The target is the bacterial cell division protein ZapB.

Target sequence: MNNISNLVELLEEKATSLKEKVDELKSENQKLNQTIEILTKEKENLEREVLVWKEKNEAAKIANSILGSNEDKAKAKLKINSLIREIDTCIAQLSK

Starting binder: SSSSSSAAKRERIRRSAAPLSKIKPRLSRAVRVLEEKVEKREEEEEELDDDDVEENEELIERGERAISRARFFLEPAEEVLEENS

Predicted starting complex, target first:
Amino acid sequence: MNNISNLVELLEEKATSLKEKVDELKSENQKLNQTIEILTKEKENLEREVLVWKEKNEAAKIANSILGSNEDKAKAKLKINSLIREIDTCIAQLSK
Amino acid sequence: SSSSSSAAKRERIRRSAAPLSKIKPRLSRAVRVLEEKVEKREEEEEELDDDDVEENEELIERGERAISRARFFLEPAEEVLEENS
């Protein structure tokens, strides 16, 4: 084998090794992007759960204030009536 | 003696709970109607174009969140009122 043939074989080996490295990095990049997507969805779900628990805590305080002051009872009625209006809005939107 | 005895105070407390017990059926009825509308929209979604499907899903999600929020106020109050009835 002459010097040119050996150089061509070496170049082919280096190109193959580079292609394998590129494929490995692409695979790693894809896995990292999938992990980011999962974590983003989990973060959003946890944020929604926090808001849900805050509202549950507010509802529990309202239930306890059934025996409390008239001001607290008026606030509870306003919150429930506001929620009824929100539901009526959703009903109207879904009925179109 | 400002105008109310212990019995009268307990009756006022009962009347204050009664407004919530009257509001609860209204909220429960609104939730039931919304649940029916959401279910109908989910069933009809297969007939929609792709653009309309996305808009329809957004409306469904808003309705489901409102239902879930409303049930927080219904479930605790229902349990309390049932024990007092």

All structures and effects on binding here are computed predictions, not measurements.

## Variant 1

D51->E lengthens an acidic side chain in the binder's second helix that has no steady contact with the target. Predicted recognition is about equal to that of the incumbent, the best design so far, so the starting binder stays. E51 makes no steady contact either, which probably explains the indifference.

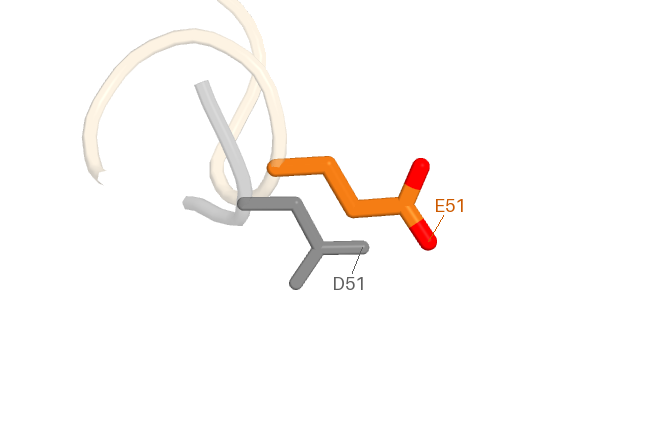
D51->E, with no target residue near enough to draw; close-ups show old side chains in gray, new ones in orange and target residues in blue. In every panel, a dashed line is a polar contact in that particular model; the description keeps to bonds found in a majority of the models.

## Variant 2

L59->F/A66->K/R69->H/F72->R changes the second helix. Binder L59 packs against target Q93, and A66 grazes E86, I87 and C90. R69 lies on target L83 and forms salt bridges with E55 and E86, while F72 covers V52, E55 and K56.

The replacements are predicted to leave a poorer binder. F59 moves to target L94 and K66 pairs with E86, but H69 keeps only E55, and R72 merely brushes A59 and A63. The losses at 69 and 72 may outweigh the new salt bridge.

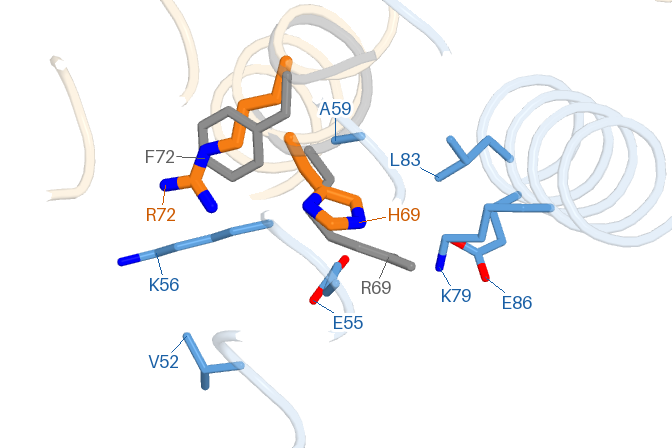
R69->H/F72->R with target V52, E55, K56, L83 and E86.

## Variant 3

V80->T adds a hydroxyl at a binder position without steady target contact. The variant is expected to be about as good a binder as the incumbent, which stays. T80 also lacks a lasting partner, so its polarity presumably matters little.

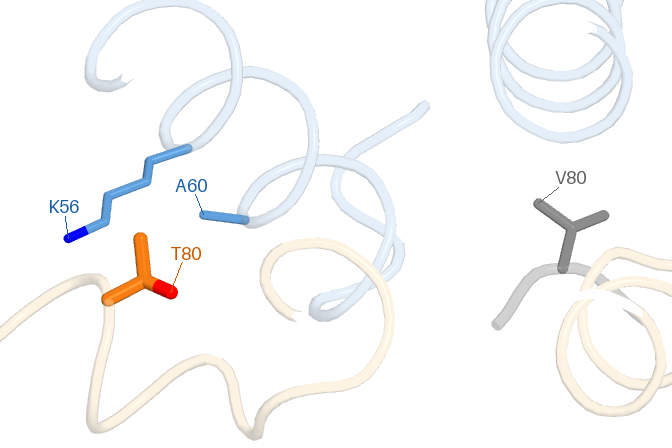
V80->T near target K56 and A60, with the old binder laid onto the new pose.

## Variant 4

F72->I removes the binder ring lying on target V52, E55 and K56. With it in the sequence, predicted affinity is essentially unchanged, and it is not kept. I72 loses V52 but still packs against E55 and K56, suggesting that an aliphatic side chain suffices there.

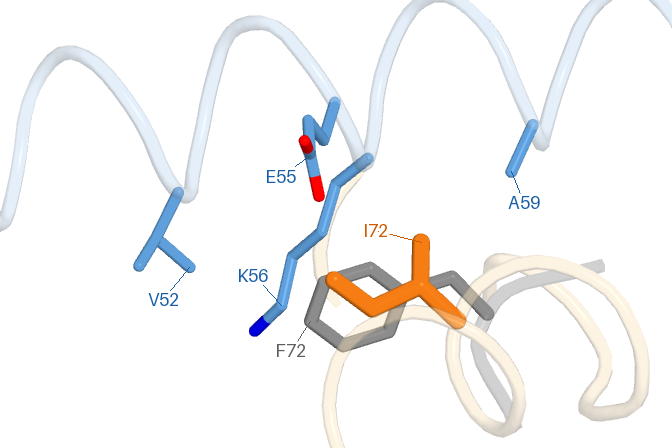
F72->I with target V52, E55, K56 and A59.

## Variant 5

V31->D replaces a first-helix valine that lightly touches target I87. The variant is predicted to bind far less strongly, and no reliable complex emerges. A carboxylate beside I87 would probably shed water without finding a partner, and aspartate may also weaken the binder's helix.

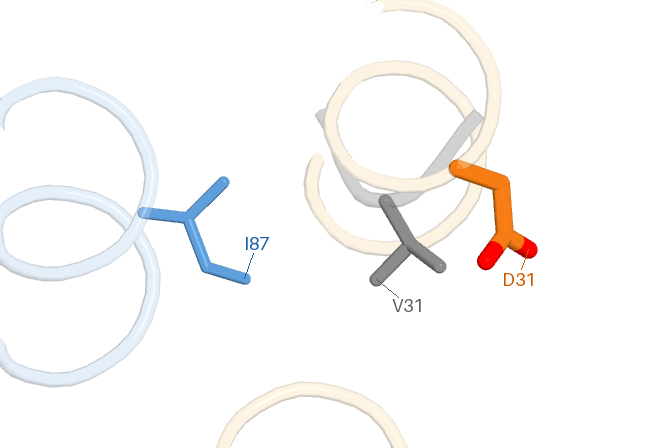
V31->D beside target I87, laid onto the earlier pose.

## Variant 6

A17->L/P19->F/L59->F/F72->M alters both helices. Binder A17 has no steady contact, P19 rests on target K77, L59 on Q93, and F72 on V52, E55 and K56.

Predicted recognition improves, and this variant becomes the incumbent. L17 reaches target L67, F19 adds I66 to K77, F59 spans Q93 and L94, and M72 holds E55 and K56. Binder S16 also gains a hydrogen bond to the I66 backbone. Wider nonpolar coverage is a plausible cause, and removing proline may steady the first helix, but no single replacement can take the credit.

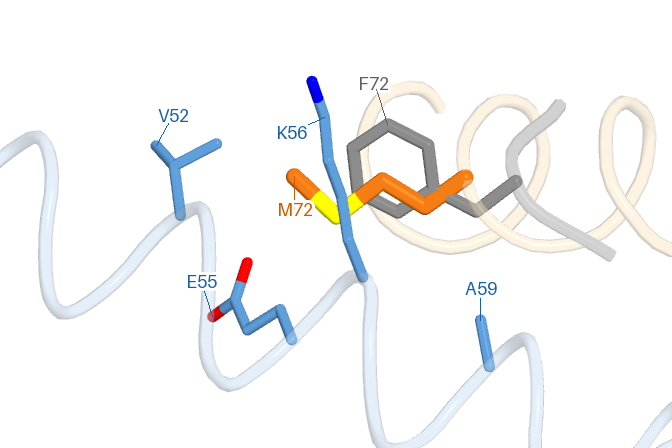
F72->M with target V52, E55, K56 and A59.

## Variant 7

V38->L enlarges a binder residue that just reaches target L94. Against the incumbent, it is predicted to give a poorer binder. L38 does pack on L94, but binder F59 loses Q93 and L94, and R41 loses its hydrogen bond to the Q93 backbone. The leucine seems to crowd out more useful neighbors.

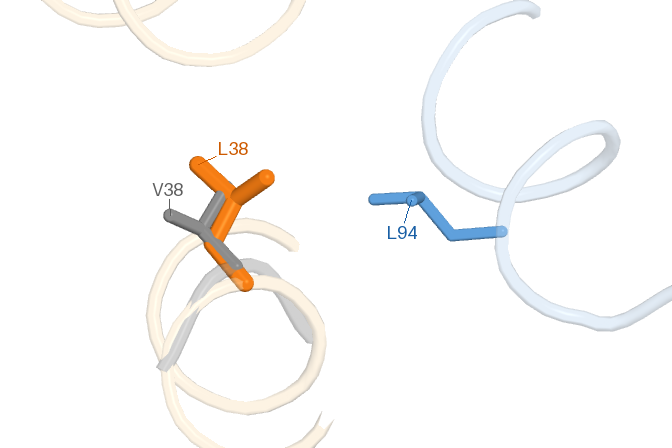
V38->L beside target L94.

## Variant 8

In L27->K/V38->A/F59->N/R65->S, binder L27 grazes target L83, I84 and I87, V38 grazes L94, F59 packs on Q93 and L94, and R65 has no steady partner.

The variant is expected to be much the weaker binder, with no dependable placement on the target. Putting a charge by the hydrophobic stripe and thinning the cover on L94 are both plausible costs.

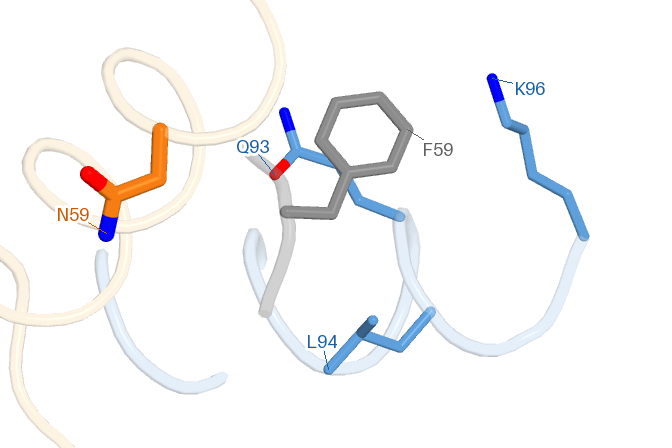
F59->N with target Q93, L94 and K96, laid onto the earlier pose.

## Variant 9

A30->S/A66->G/R69->M/A70->L changes the middle of the binder. A30 sits lightly against target I87 and I91, and A66 against L83, E86, I87 and C90. R69 and A70 both pack on L83.

With these replacements, predicted affinity is far lower and the docking becomes uncertain. Leucine may not fit where alanine already meets the target, and glycine may loosen the helix.

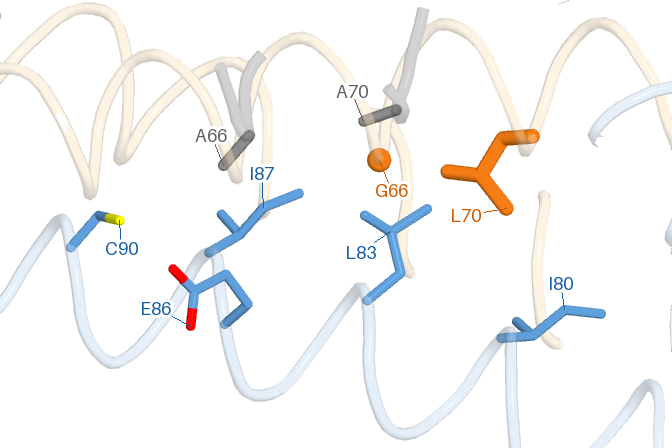
A66->G/A70->L with target I80, L83, E86, I87 and C90, laid onto the earlier pose.

## Variant 10

In F19->G/L34->F/I60->Q/R69->W, binder F19 covers target I66 and K77, L34 nestles among I87, C90 and I91, I60 brushes L94, and R69 lies on L83.

The variant is predicted to bind far less strongly, and its position is unresolved. Glycine strips away a contacting side chain while the new rings demand room, and either could be responsible.

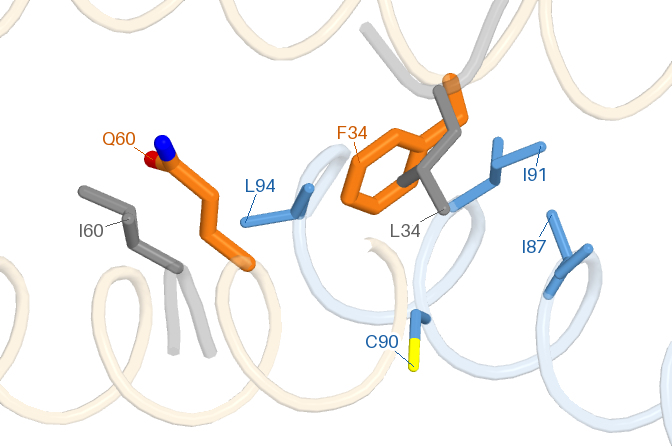
L34->F/I60->Q with target I87, C90, I91 and L94.

## Variant 11

S16->K/V38->W/R41->E/R69->V reaches both ends of the interface. Binder S16 hydrogen-bonds to target K73 and the I66 backbone, and R41 to the backbone of Q93 and L94. V38 grazes L94, and R69 packs on L83.

Predicted recognition is far poorer than in the incumbent, with no convincing complex. Glutamate cannot donate arginine's hydrogen bonds, and tryptophan may worsen the crowding suspected with L38.

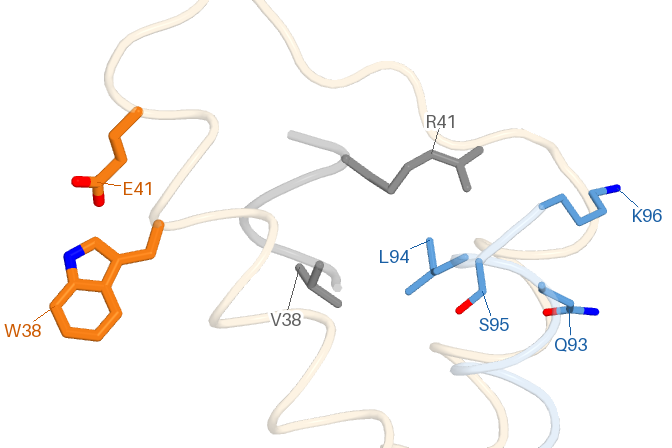
V38->W/R41->E with target Q93, L94, S95 and K96, laid onto the earlier pose.

## Variant 12

In L34->F/K37->E/I60->T/R69->E, binder L34 packs on target I87, C90 and I91, while K37 lies along L94 and hydrogen-bonds to S95. I60 skims L94, and R69 meets L83.

The set is predicted to leave a much poorer binder. F34 keeps the leucine's partners and adds L94, E37 only packs on S95, and T60 and E69 retain the old contacts. The binder shifts, however, and S16 loses target I66 and K73. The larger ring may lever the far end away, and E69 may repel target E86.

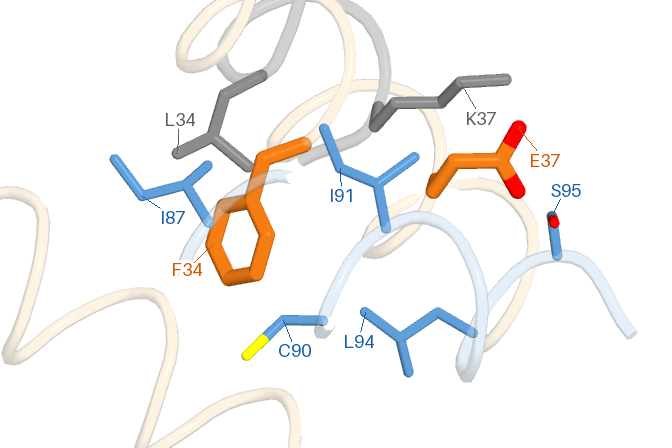
L34->F/K37->E with target I87, C90, I91, L94 and S95.

## Variant 13

In L27->A/F59->D/R62->K/F73->L, binder L27 skims target L83, I84 and I87, and F59 covers Q93 and L94. R62 pairs with E86 and packs on C90, while F73 sits on I62, A63 and I80.

Versus the incumbent, this is expected to be a far weaker binder. A27 packs on target I84 and L73 adds A59 and L83, but D59 hardly reaches its partners and K62 lacks the salt bridge. The damage may therefore lie at 59 and 62, although binder R69 takes over the pairing with E86.

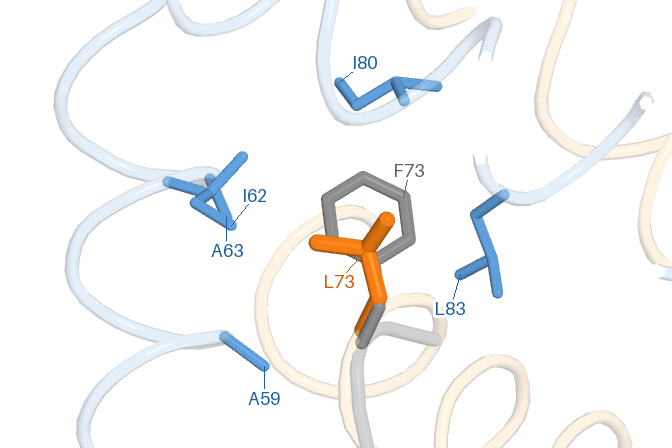
F73->L with target A59, I62, A63, I80 and L83.

## Variant 14

In F19->K/A30->E/L34->I/R62->H, binder F19 rests on target I66 and K77, A30 grazes I87 and I91, L34 packs on I87, C90 and I91, and R62 engages E86 and C90.

Once these are in the sequence, predicted affinity is far lower, and no trustworthy arrangement appears. K19 would face target lysines and E30 a nonpolar surface, both likely mismatches.

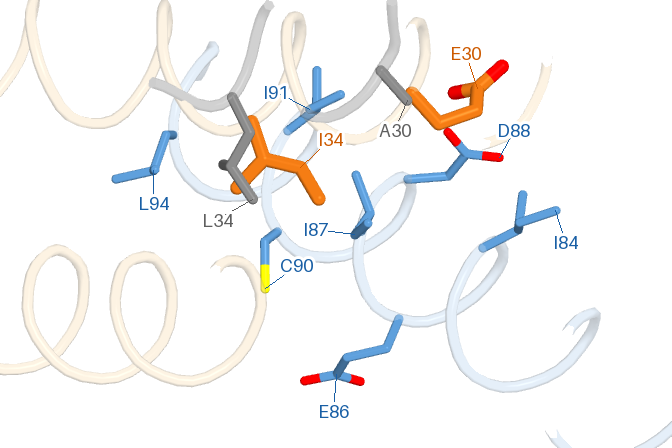
A30->E/L34->I with target I84, I87, C90, I91 and L94, laid onto the earlier pose.

## Variant 15

V31->I/K37->M/R41->I/A70->I adds hydrophobic character. Binder V31 brushes target I87, and A70 packs on L83. K37 and R41 flank L94, hydrogen-bonding to S95 and the nearby backbone, respectively.

The variant is predicted to bind much less strongly and finds no well-defined position. Neither M37 nor I41 can supply those side-chain hydrogen bonds, and I70 may be too bulky.

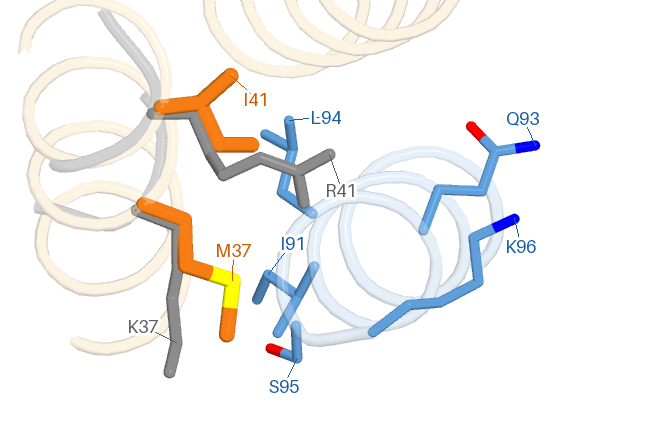
K37->M/R41->I with target I91, Q93, L94, S95 and K96, laid onto the earlier pose.

## Variant 16

F19->E puts an acid in place of the binder ring on target I66 and K77. Predicted recognition improves, making this the new incumbent. E19 forms salt bridges with target K73 and K77, and binder R12 gains hydrogen bonds to the backbone of L67 and G68. Matching the lysines' charge appears to be worth more than the ring's packing.

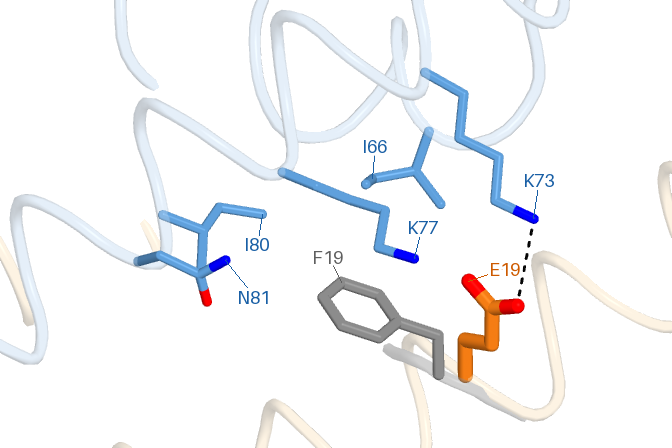
F19->E with target I66, K73, K77, I80 and N81.

## Variant 17

P76->A replaces a second-helix proline that packs on target A60 and A63. It is predicted to give a better binder and is carried forward. A76 rests on target A59, while binder L20 gains I66 and I23 gains I80. Alanine restores a backbone NH and favors helix, which may let both helices seat better.

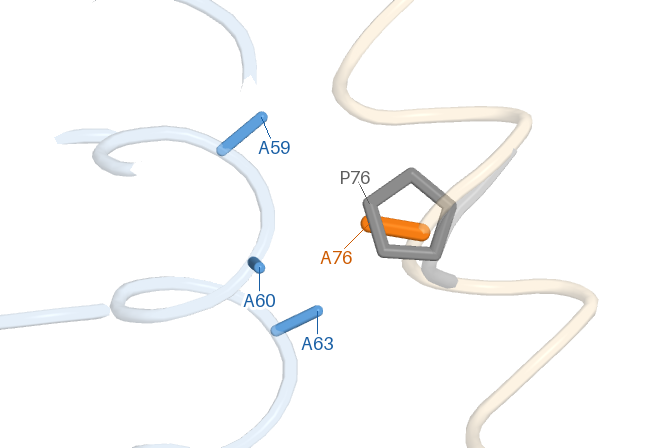
P76->A with target A59, A60 and A63.

## Variant 18

R12->N shortens the binder side chain that hydrogen-bonds to the backbone of target G68. The variant is expected to be an equally good binder, and the incumbent stays. N12 only skims G68 and K73, so this peripheral hydrogen bond seems to contribute little.

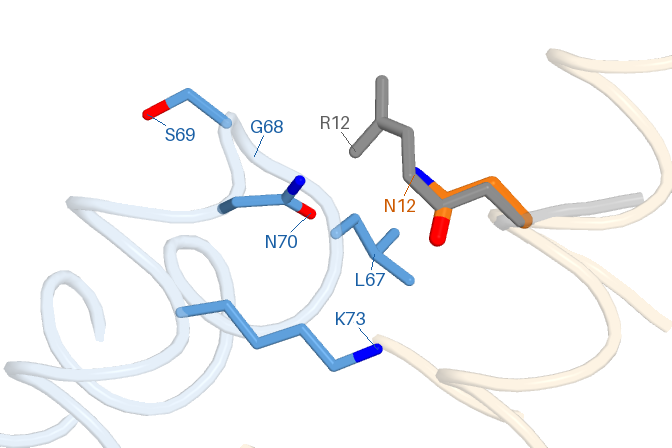
R12->N with target L67, G68, S69, N70 and K73.

## What the predictions favor

The best design is variant 17, carrying A17->L/P19->E/L59->F/F72->M/P76->A relative to the start. Its interface is confidently modelled, and its predicted binding is far better than the starting binder's.

Final binder: SSSSSSAAKRERIRRSLAELSKIKPRLSRAVRVLEEKVEKREEEEEELDDDDVEENEEFIERGERAISRARMFLEAAEEVLEENS

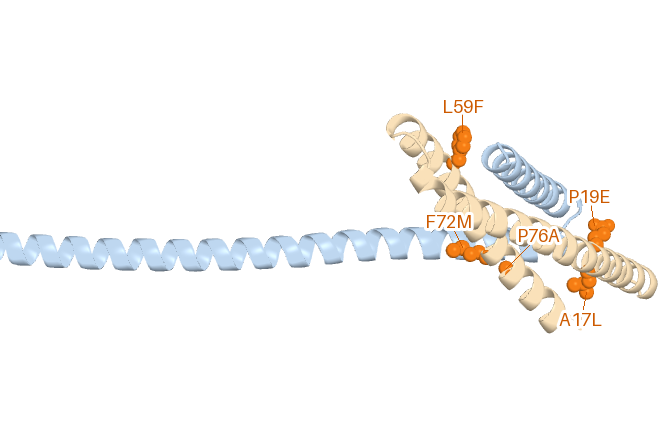
The final complex, with the target pale blue, the binder pale orange and side chains that differ from the start as orange spheres.

The predictions favor fitted nonpolar side chains along the target's helices. Binder L17 and L20 cover target L67 and I66, I23 and F73 meet I80, V33 and L34 meet I91, and F59 covers L94. Position 72 accepts either phenylalanine or isoleucine against target E55 and K56, and ends as methionine. Alanine is preferred over proline at 76, and small residues appear to suit 30 and 70.

Polar groups are favored where they have partners, most clearly an acid at binder 19 facing target K73 and K77. Binder S16 bonds to the I66 backbone, R62 pairs with E86, and K37 and R41 hold the target's C-terminal end, although these were only replaced in groups.

The clearest things to avoid are an acid at binder 31, beside target I87, and extra bulk at 38, where a new contact can displace existing ones. The replacements tried at 12, 51 and 80 make little predicted difference.